# Fitting a nanobody to an mRNA interferase

The target, an mRNA interferase from Paenibacillus, poses a problem of mixed chemistry. Its binding site combines nonpolar side chains, which favor burial, with charged ones, which are costly to remove from water unless they find a polar partner. The structures and outcomes below all come from computer prediction, and none has been measured.

Target sequence: MLTAQDTQYRRYDIWFAELSNSSNGSVQKGRRPVLIIQNDIGNRYSPTVQVASVTTAKKKGMPTHVNLDATECGLRTDSIAMMEQVSTISKDQLMWRIGSVPEEYVPMLDRAGMIQFGYVNAW

Starting nanobody: EVQLVESGGGLVQPGGSLTLSCAASGFTISLYYLAWYRQAPGKKRELVAFINEEGDTRYMDSVKGRFTISRDNAKNSVYLQMNSLRAEDTAVYYCAAYSETGDDESWGQGTLVTVSS

Predicted structure:
Amino acid sequence: MLTAQDTQYRRYDIWFAELSNSSNGSVQKGRRPVLIIQNDIGNRYSPTVQVASVTTAKKKGMPTHVNLDATECGLRTDSIAMMEQVSTISKDQLMWRIGSVPEEYVPMLDRAGMIQFGYVNAW
Amino acid sequence: EVQLVESGGGLVQPGGSLTLSCAASGFTISLYYLAWYRQAPGKKRELVAFINEEGDTRYMDSVKGRFTISRDNAKNSVYLQMNSLRAEDTAVYYCAAYSETGDDESWGQGTLVTVSS
């Protein structure tokens, strides 16, 4: 059984991350918010974490996008979680938690993820 | 008009100390995350220390306990106190500032730190 002390990284927490993660040493790839989408067993035991990109850029409504209200999610700016923009990064690239989603967002994020990976069709 | 200017680099003996300073102009650092990066010849640029707007800090493992990042919002400046310097700390050190959103990012020109062996 996982305990709160063992789970620094939680699914659907929002972290500031270093995405210029390669041997190329480029800092131009940026530092930006990401949403943890990995299950909490992976979050506890894996050296890597799967994340979705978070952006403030205006986007056309896609079924894989979930709007994140700044105040409700602990962000400075209203944002969009892009559940189609998935990557695997090292936990070392997660710098600190900047926010989390309220429980009411979980069904929307779950659905967007299921759409992205083909479990549900809503395109 | 947005500028970060590092200073305080130089030559120092192993075991010595050095304080790097970074002065910002054209923007107010109080709303920004601040960092020091370093790059040795032939190596990738790496994050050394990071401080958010609330003063929370993160350090790379090899400098933990030896280096301290701090910010002074009144002087619009960020600092890196480097103690117990080692030859492997030799690098060009860069100051960086970026917004929580990742949309705004600024870098200084770098300051050379040489730890003589």
């Amino acid at each position: 059984m996982l305990t709160a002390q063992d789970t620094q990284y939680r699914r659907y927490d929002i972290w500031f991350a270093e995405l210029s993660n390669s041997s190329n040493g480029s800092v131009q790839k940026g530092r930006r918010p990401v949403l943890i989408i990995q299950n909490d067993i992976g979050n506890r035991y894996s050296p890597t974490v799967q994340v979705a990109s978070v952006t403030t850029a205006k986007k056309k409504g896609m079924p894989t996008h979930v709007n994140l209200d700044a105040t409700e999610c602990g962000l400075r700016t209203d944002s969009i979680a892009m559940m189609e923009q998935v990557s695997t990064i090292s936990k070392d690239q997660l710098m600190w938690r900047i926010g989390s989603v309220p429980e009411e967002y979980v069904p929307m994020l779950d659905r967007a993820g299921m759409i992205q990976f083909g479990y549900v069709n809503a395109w | 008009e947005v500028q970060l200017v590092e200073s305080g680099g130089g030559l120092v003996q192993p075991g010595g100390s050095l304080t790097l300073s970074c002065a910002a102009s054209g923007f107010t650092i109080s709303l920004y995350y601040l960092a020091w990066y370093r790059q040795a010849p032939g190596k990738k640029r790496e994050l050394v220390a990071f401080i958010n707007e609330e003063g929370d800090t993160r350090y790379m493992d090899s400098v933990k306990g030896r280096f301290t990042i701090s910010r002074d919002n009144a002087k619009n400046s960020v600092y890196l106190q480097m103690n117990s310097l080692r030859a492997e700390d030799t690098a060009v050190y860069y100051c960086a500032a970026y917004s929580e959103t990742g949309d705004d990012e600024s870098w200084g020109q770098g300051t050379l730190v040489t730890v003589s062996s």

Numbering is sequential along each chain and follows no antibody scheme. The target's strands present a nonpolar patch of Phe16, Met95, Trp96 and Ile98, along with Arg31 and Arg32, while a loop supplies Arg76. At the start, the binder covers the patch with residues including Tyr33, Phe50 and Tyr98. Its Glu105, Asp103 and Glu53 form salt bridges with target Arg31, Arg32 and Arg76, respectively. Most of the binder's contacts come from its complementarity-determining regions, CDR1 to CDR3.

Each variant is made from, and compared with, the best design so far, called the parent.

## 1. Arg58 to Met

Changing Arg58 to Met in CDR2 is predicted to impair binding, so the parent stays. The arginine hydrogen bonds to the backbone of target Leu94 and Met95 and rests against Met95 and Trp96. The variant cannot be placed reliably on the target. Methionine is long and flexible too, but has no charge or side-chain hydrogen bond donor, which may explain the loss.

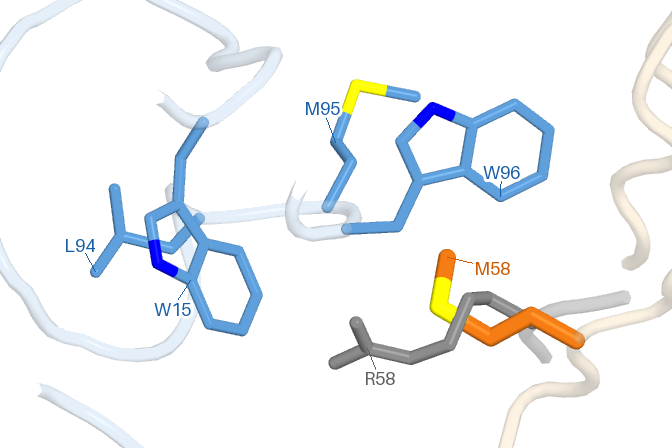
Arg58 to Met, with the old side chain in gray, the new one in orange, and target residues including Leu94, Met95 and Trp96 in blue. Throughout, dashed lines are the polar contacts of just the one model drawn; some don't hold up in repeat predictions, and the text doesn't count them.

## 2. Glu105 to Asp

The CDR3 variant Glu105 to Asp is inferior by the score and is dropped. The parent's glutamate forms a salt bridge with target Arg31, whereas the variant's contacts are uncertain. Aspartate has the same charge but is one methylene shorter, so reach probably matters here.

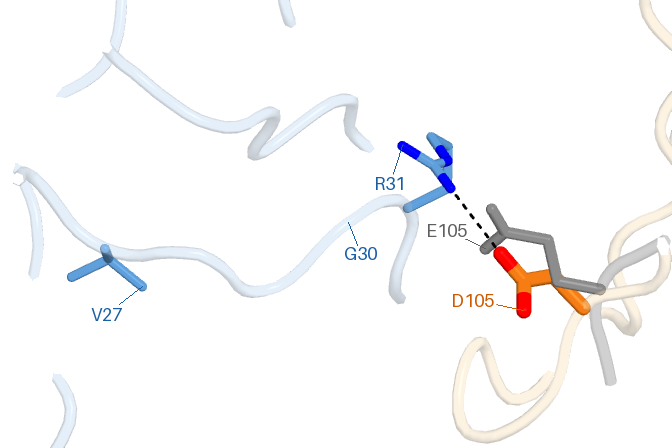
Glu105 to Asp, beside target Val27, Gly30 and Arg31.

## 3. Glu100 to Ile

With Glu100 to Ile in CDR3, the nanobody is expected to be a much weaker binder, and the parent stands. Glutamate hydrogen bonds to the backbone of target Arg76 while lying against Arg76 and Ile98. No trustworthy complex emerges with isoleucine, whose branched, nonpolar side chain may suit Ile98 but offers the target's loop no polar partner.

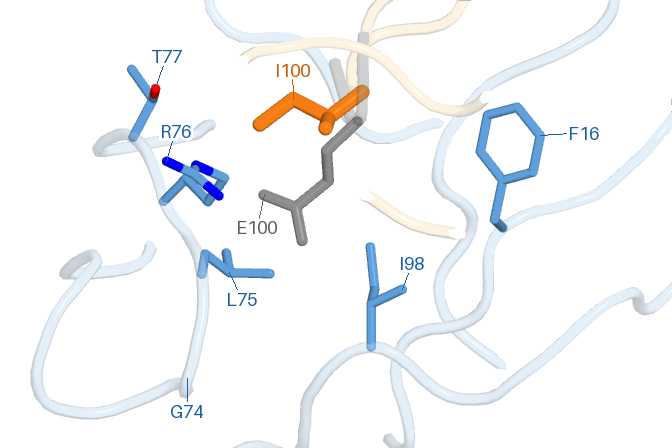
Glu100 to Ile, near target Leu75, Arg76 and Ile98.

## 4. Glu53 to Trp

Mutating Glu53 to Trp in CDR2 is predicted to impair binding severely, and the change is discarded. Glutamate lies against target Arg76 and forms a salt bridge with it. Tryptophan can stack on arginine in principle, but no dependable arrangement appears here. Lost charge, added bulk or both could be responsible.

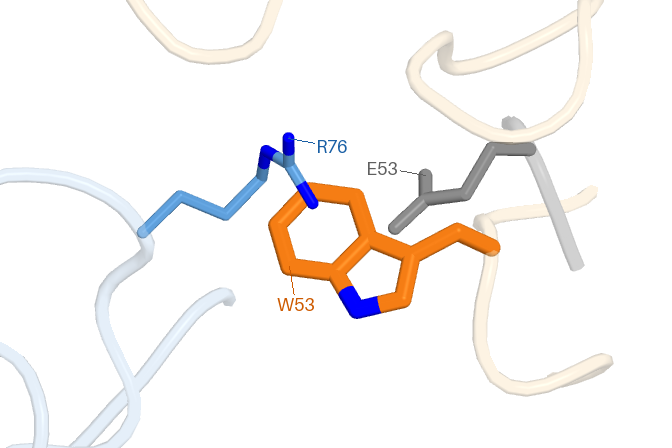
Glu53 to Trp, beside target Arg76.

## 5. Thr101 to Ser

Thr101 to Ser, in CDR3, is superior by the score and becomes the parent. Threonine sits against target Thr56, while serine only grazes Arg32, Pro33 and Thr56. The nanobody shifts, bringing its Glu100 against target Leu75. Hydrogen bonds are lost between binder Tyr37 and target Glu18, and between the binder's Gly102 backbone and target Arg32. Removing a methyl group may let the loop settle differently, but the contacts alone do not explain the gain.

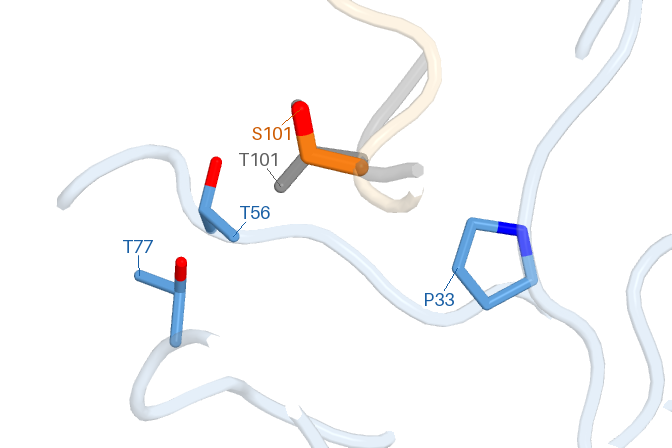
Thr101 to Ser, near target Pro33, Thr56 and Thr77.

## 6. Tyr33 to Gln

A much weaker binder is expected from Tyr33 to Gln in CDR1, so tyrosine stays. Its ring meets target Phe16 and Trp96, and the glutamine variant has no well-defined placement. A flexible polar amide is probably a poor substitute for a broad ring against these aromatic residues.

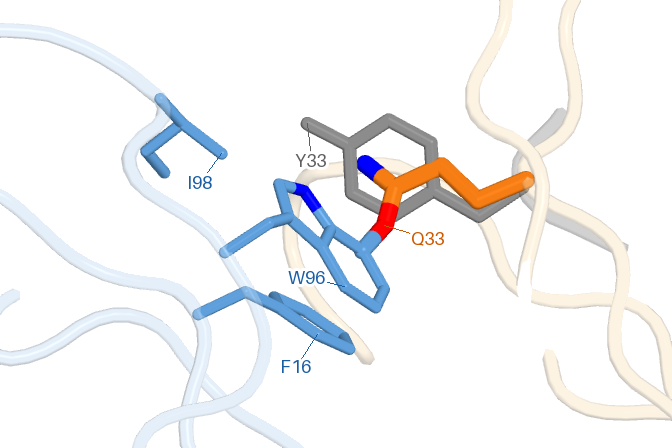
Tyr33 to Gln, with target Phe16, Trp96 and Ile98.

## 7. Gly102 to Tyr

Gly102 to Tyr, in CDR3, is far inferior by the score and is not kept. Glycine makes only glancing contact with target Arg31 and Arg32, and the variant's binding geometry is unresolved. There may be no room for a ring, or the loop may need backbone angles that glycine adopts most easily.

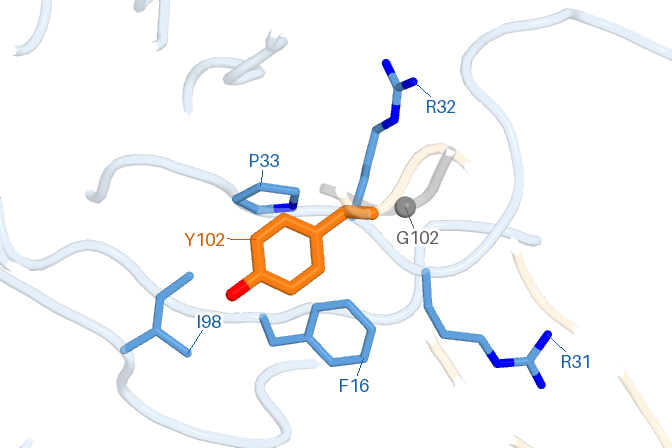
Gly102 to Tyr, near target Arg31, Arg32 and Pro33.

## 8. Tyr98 to Phe

The CDR3 mutation Tyr98 to Phe is predicted to improve binding and is carried forward. Both rings lie against target Phe16 and Arg31, but tyrosine's hydrogen bond to Arg31 disappears. Elsewhere, binder Trp107 gains contact with target Arg31, and binder Phe50 loses contact with target Phe16. The ring seems to be the useful part: a hydroxyl's hydrogen bond does not always repay the cost of leaving water.

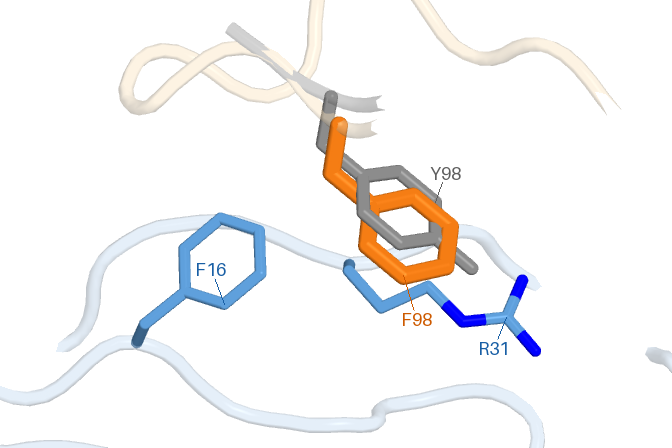
Tyr98 to Phe, beside target Phe16 and Arg31.

## 9. Asp56 to Gly

Asp56 to Gly in CDR2 is expected to give a stronger binder, which becomes the new parent. Aspartate presses against target Trp96, whereas glycine scarcely reaches it. Less contact can evidently be favorable, perhaps because a carboxylate is a poor neighbor for the ring, or because glycine eases the turn of the loop.

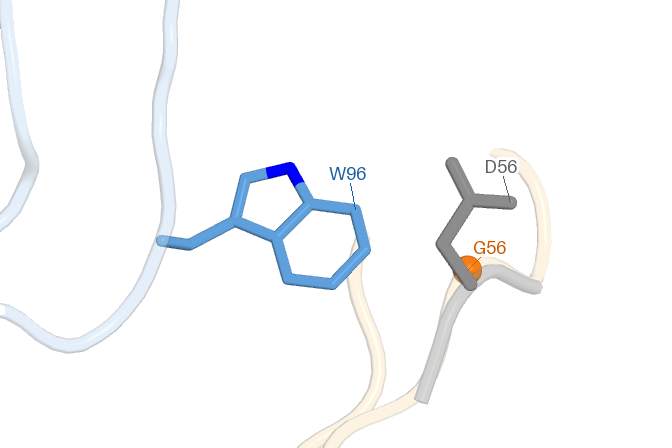
Asp56 to Gly, beside target Trp96.

## 10. Phe98 to Glu

By the score, Phe98 to Glu is far inferior, and phenylalanine remains. The ring contacts target Phe16 and Arg31. Glutamate might pair with that arginine, yet the prediction settles on no convincing complex. Together with the tyrosine result, this suggests that nonpolar ring surface matters more here than a polar partner for Arg31.

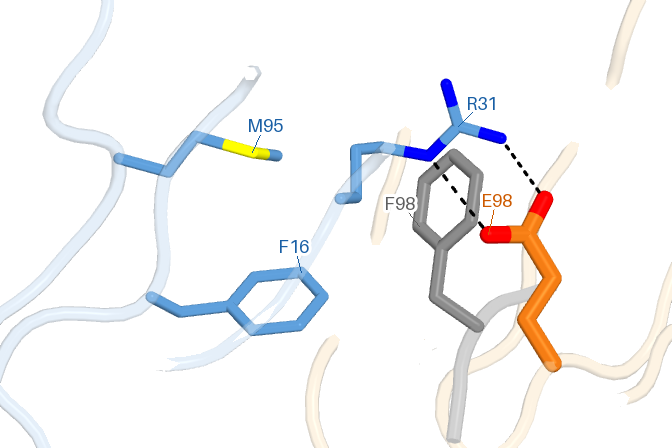
Phe98 to Glu, with target Phe16, Arg31 and Met95.

## 11. Phe50 to Pro and Glu100 to Lys

Combining Phe50 to Pro in CDR2 with Glu100 to Lys in CDR3 is predicted to impair binding, and neither is kept. Proline retains phenylalanine's contacts with target Met95 and Trp96. Lysine still meets target Arg76 but loses the hydrogen bond to its backbone and the packing with Leu75 and Ile98. Target Trp96 gains contact with binder Tyr33 and loses it with Arg58, while binder Asp61 approaches the like-charged target Asp92.

Proline could strain the backbone and lysine could repel Arg76, but their effects cannot be separated.

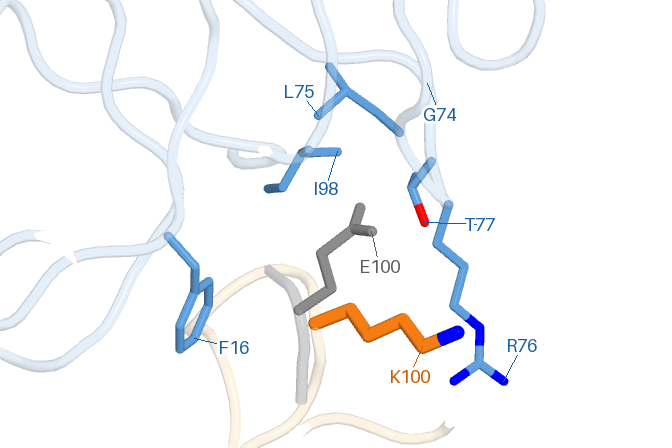
Glu100 to Lys, near target Leu75, Arg76 and Ile98.

## 12. Leu31 to Ile

Leu31 to Ile in CDR1 leaves predicted binding about unchanged, and the parent is retained. Both isomers rest against target Arg76, so the position of the side chain's branch appears to matter little.

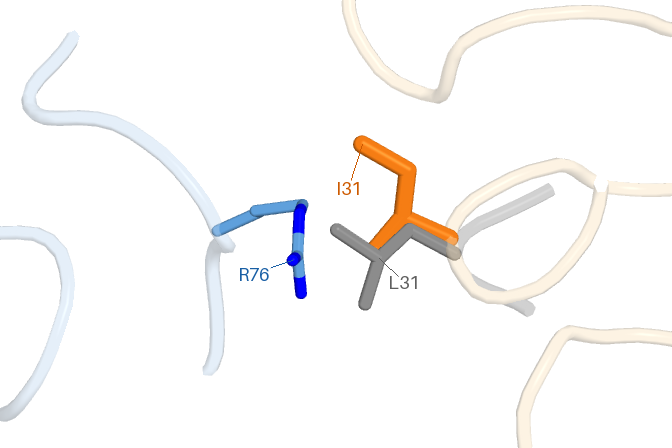
Leu31 to Ile, beside target Arg76.

## 13. Ser101 to Tyr

The Ser101 to Tyr variant is expected to be a far weaker binder and is set aside. Serine lightly brushes target Arg32, Pro33 and Thr56, while tyrosine yields no reliable structure of the complex. Since serine also outperforms threonine, this part of CDR3 probably favors a small side chain.

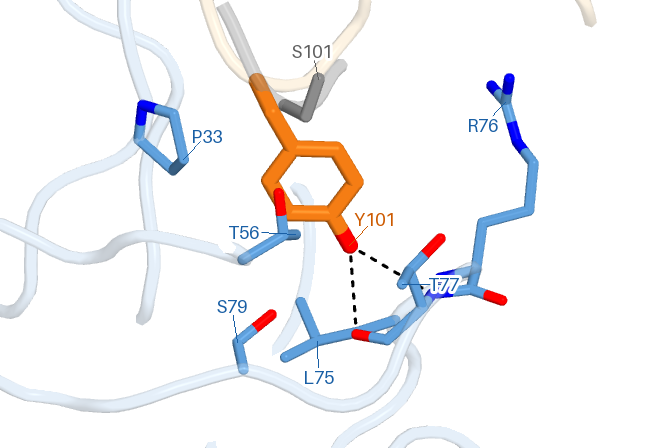
Ser101 to Tyr, near target Pro33, Thr56 and Arg76.

## 14. Glu100 to Ile

Made in the current parent, Glu100 to Ile is again far inferior by the score and is dropped. Glutamate now contacts target Leu75 as well as Arg76 and Ile98, and keeps its hydrogen bond to the Arg76 backbone. The variant's placement is again uncertain. The lysine-containing double variant suffers less, so charge may not be the whole explanation: length and flexibility could count too.

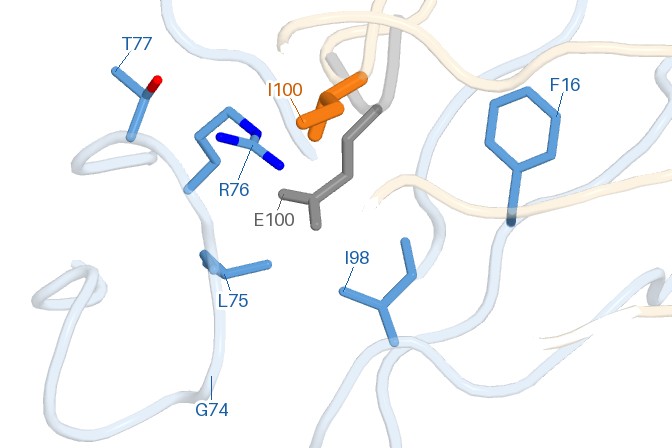
Glu100 to Ile in the current parent, with target Leu75, Arg76 and Ile98.

## 15. Leu31 to Lys

Leu31 to Lys is about level with the parent by the score, so leucine stays. Lysine also lies along target Arg76, although this brings like charges close, and binder Arg58 loses contact with target Trp96. Lysine's hydrocarbon stem may stand in for leucine while water screens its charged tip.

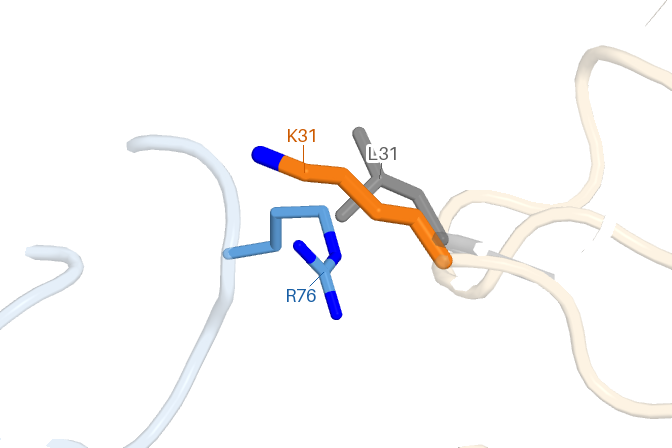
Leu31 to Lys, beside target Arg76.

## 16. Glu53 to Asp and Arg58 to Lys

Together, the CDR2 mutations Glu53 to Asp and Arg58 to Lys are predicted to improve binding, and both enter the parent. Aspartate preserves the salt bridge with target Arg76. Lysine keeps the hydrogen bond to the target's Leu94 backbone and the packing with Met95, and adds contact with Asp92. It gives up the Met95 hydrogen bond and the Trp96 contact.

Elsewhere, binder Leu31 gains a backbone hydrogen bond to target Arg76, binder Tyr33 meets target Trp96, and binder Phe50 meets target Arg31, while binder Phe98 leaves target Phe16. Shorter side chains of the same charge may let the interface reseat, but neither mutation can be credited alone.

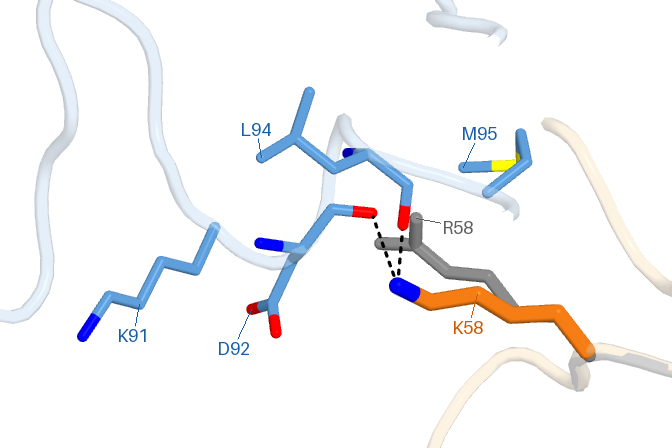
Arg58 to Lys, with the old binder laid onto the new pose, near target Lys91, Asp92, Leu94 and Met95.

## 17. Tyr33 to Gly

Tyr33 to Gly is predicted to impair binding greatly, and the parent stands. The ring's contacts with target Phe16 and Trp96 vanish, and glycine makes no consistent contact of its own. Binder Phe98 regains target Phe16, but binder Phe50 loses Phe16 and Arg31, and binder Lys58 loses its packing with target Met95. As with glutamine, the missing ring is the likely cause, and it may also help hold neighboring contacts in place.

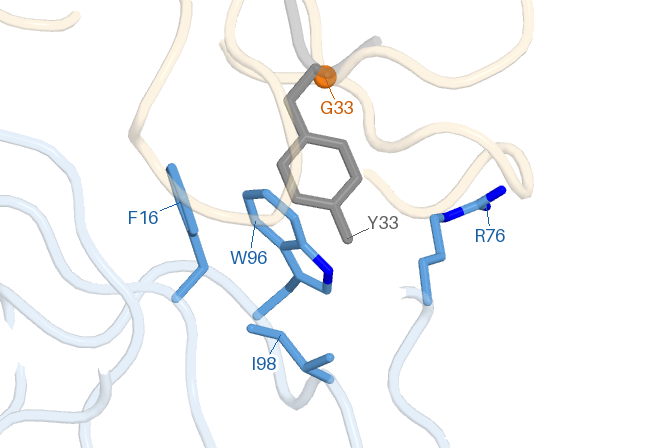
Tyr33 to Gly, with target Phe16, Arg76, Trp96 and Ile98.

## The resulting design

The best design is variant 16, which carries Glu53 to Asp, Asp56 to Gly, Arg58 to Lys, Tyr98 to Phe and Thr101 to Ser. It is expected to be a much stronger binder than the starting nanobody, and its interface is predicted with confidence.

Final sequence: EVQLVESGGGLVQPGGSLTLSCAASGFTISLYYLAWYRQAPGKKRELVAFINDEGGTKYMDSVKGRFTISRDNAKNSVYLQMNSLRAEDTAVYYCAAFSESGDDESWGQGTLVTVSS

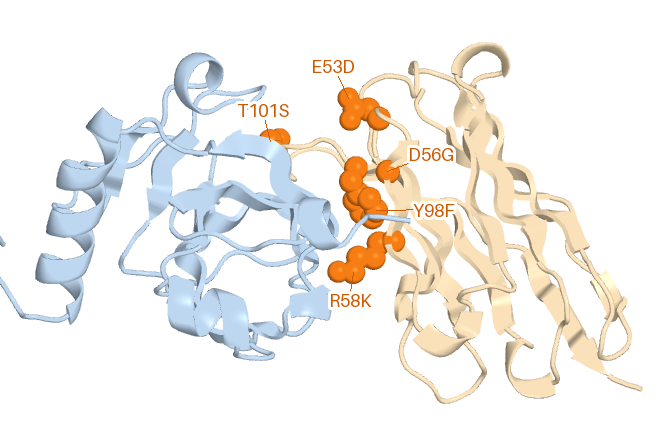
The final complex, with the target in pale blue, the binder in pale orange and the side chains that differ from the start as orange spheres.

## What this target wants from a binder

The predictions favor aromatic rings on and beside the nonpolar patch. Binder Tyr33 covers target Phe16 and Trp96, and Phe98 lies against target Arg31. Binder Phe50 touches all of these and Met95, although it is never tested alone.

Around the rings, they favor charged side chains of suitable length. Binder Asp53 and Glu100 pair with target Arg76, and position 105 prefers glutamate to aspartate opposite target Arg31. Position 58 appears to need a positive hydrogen bond donor that reaches the target's Leu94 backbone.

Small residues are favored at binder positions 56, 101 and 102, while position 31 accepts leucine, isoleucine or lysine about equally. The predictions argue against adding bulky rings at 53, 101 or 102, removing the rings at 33 or 98, and trading the polar side chains at 58 or 100 for nonpolar ones.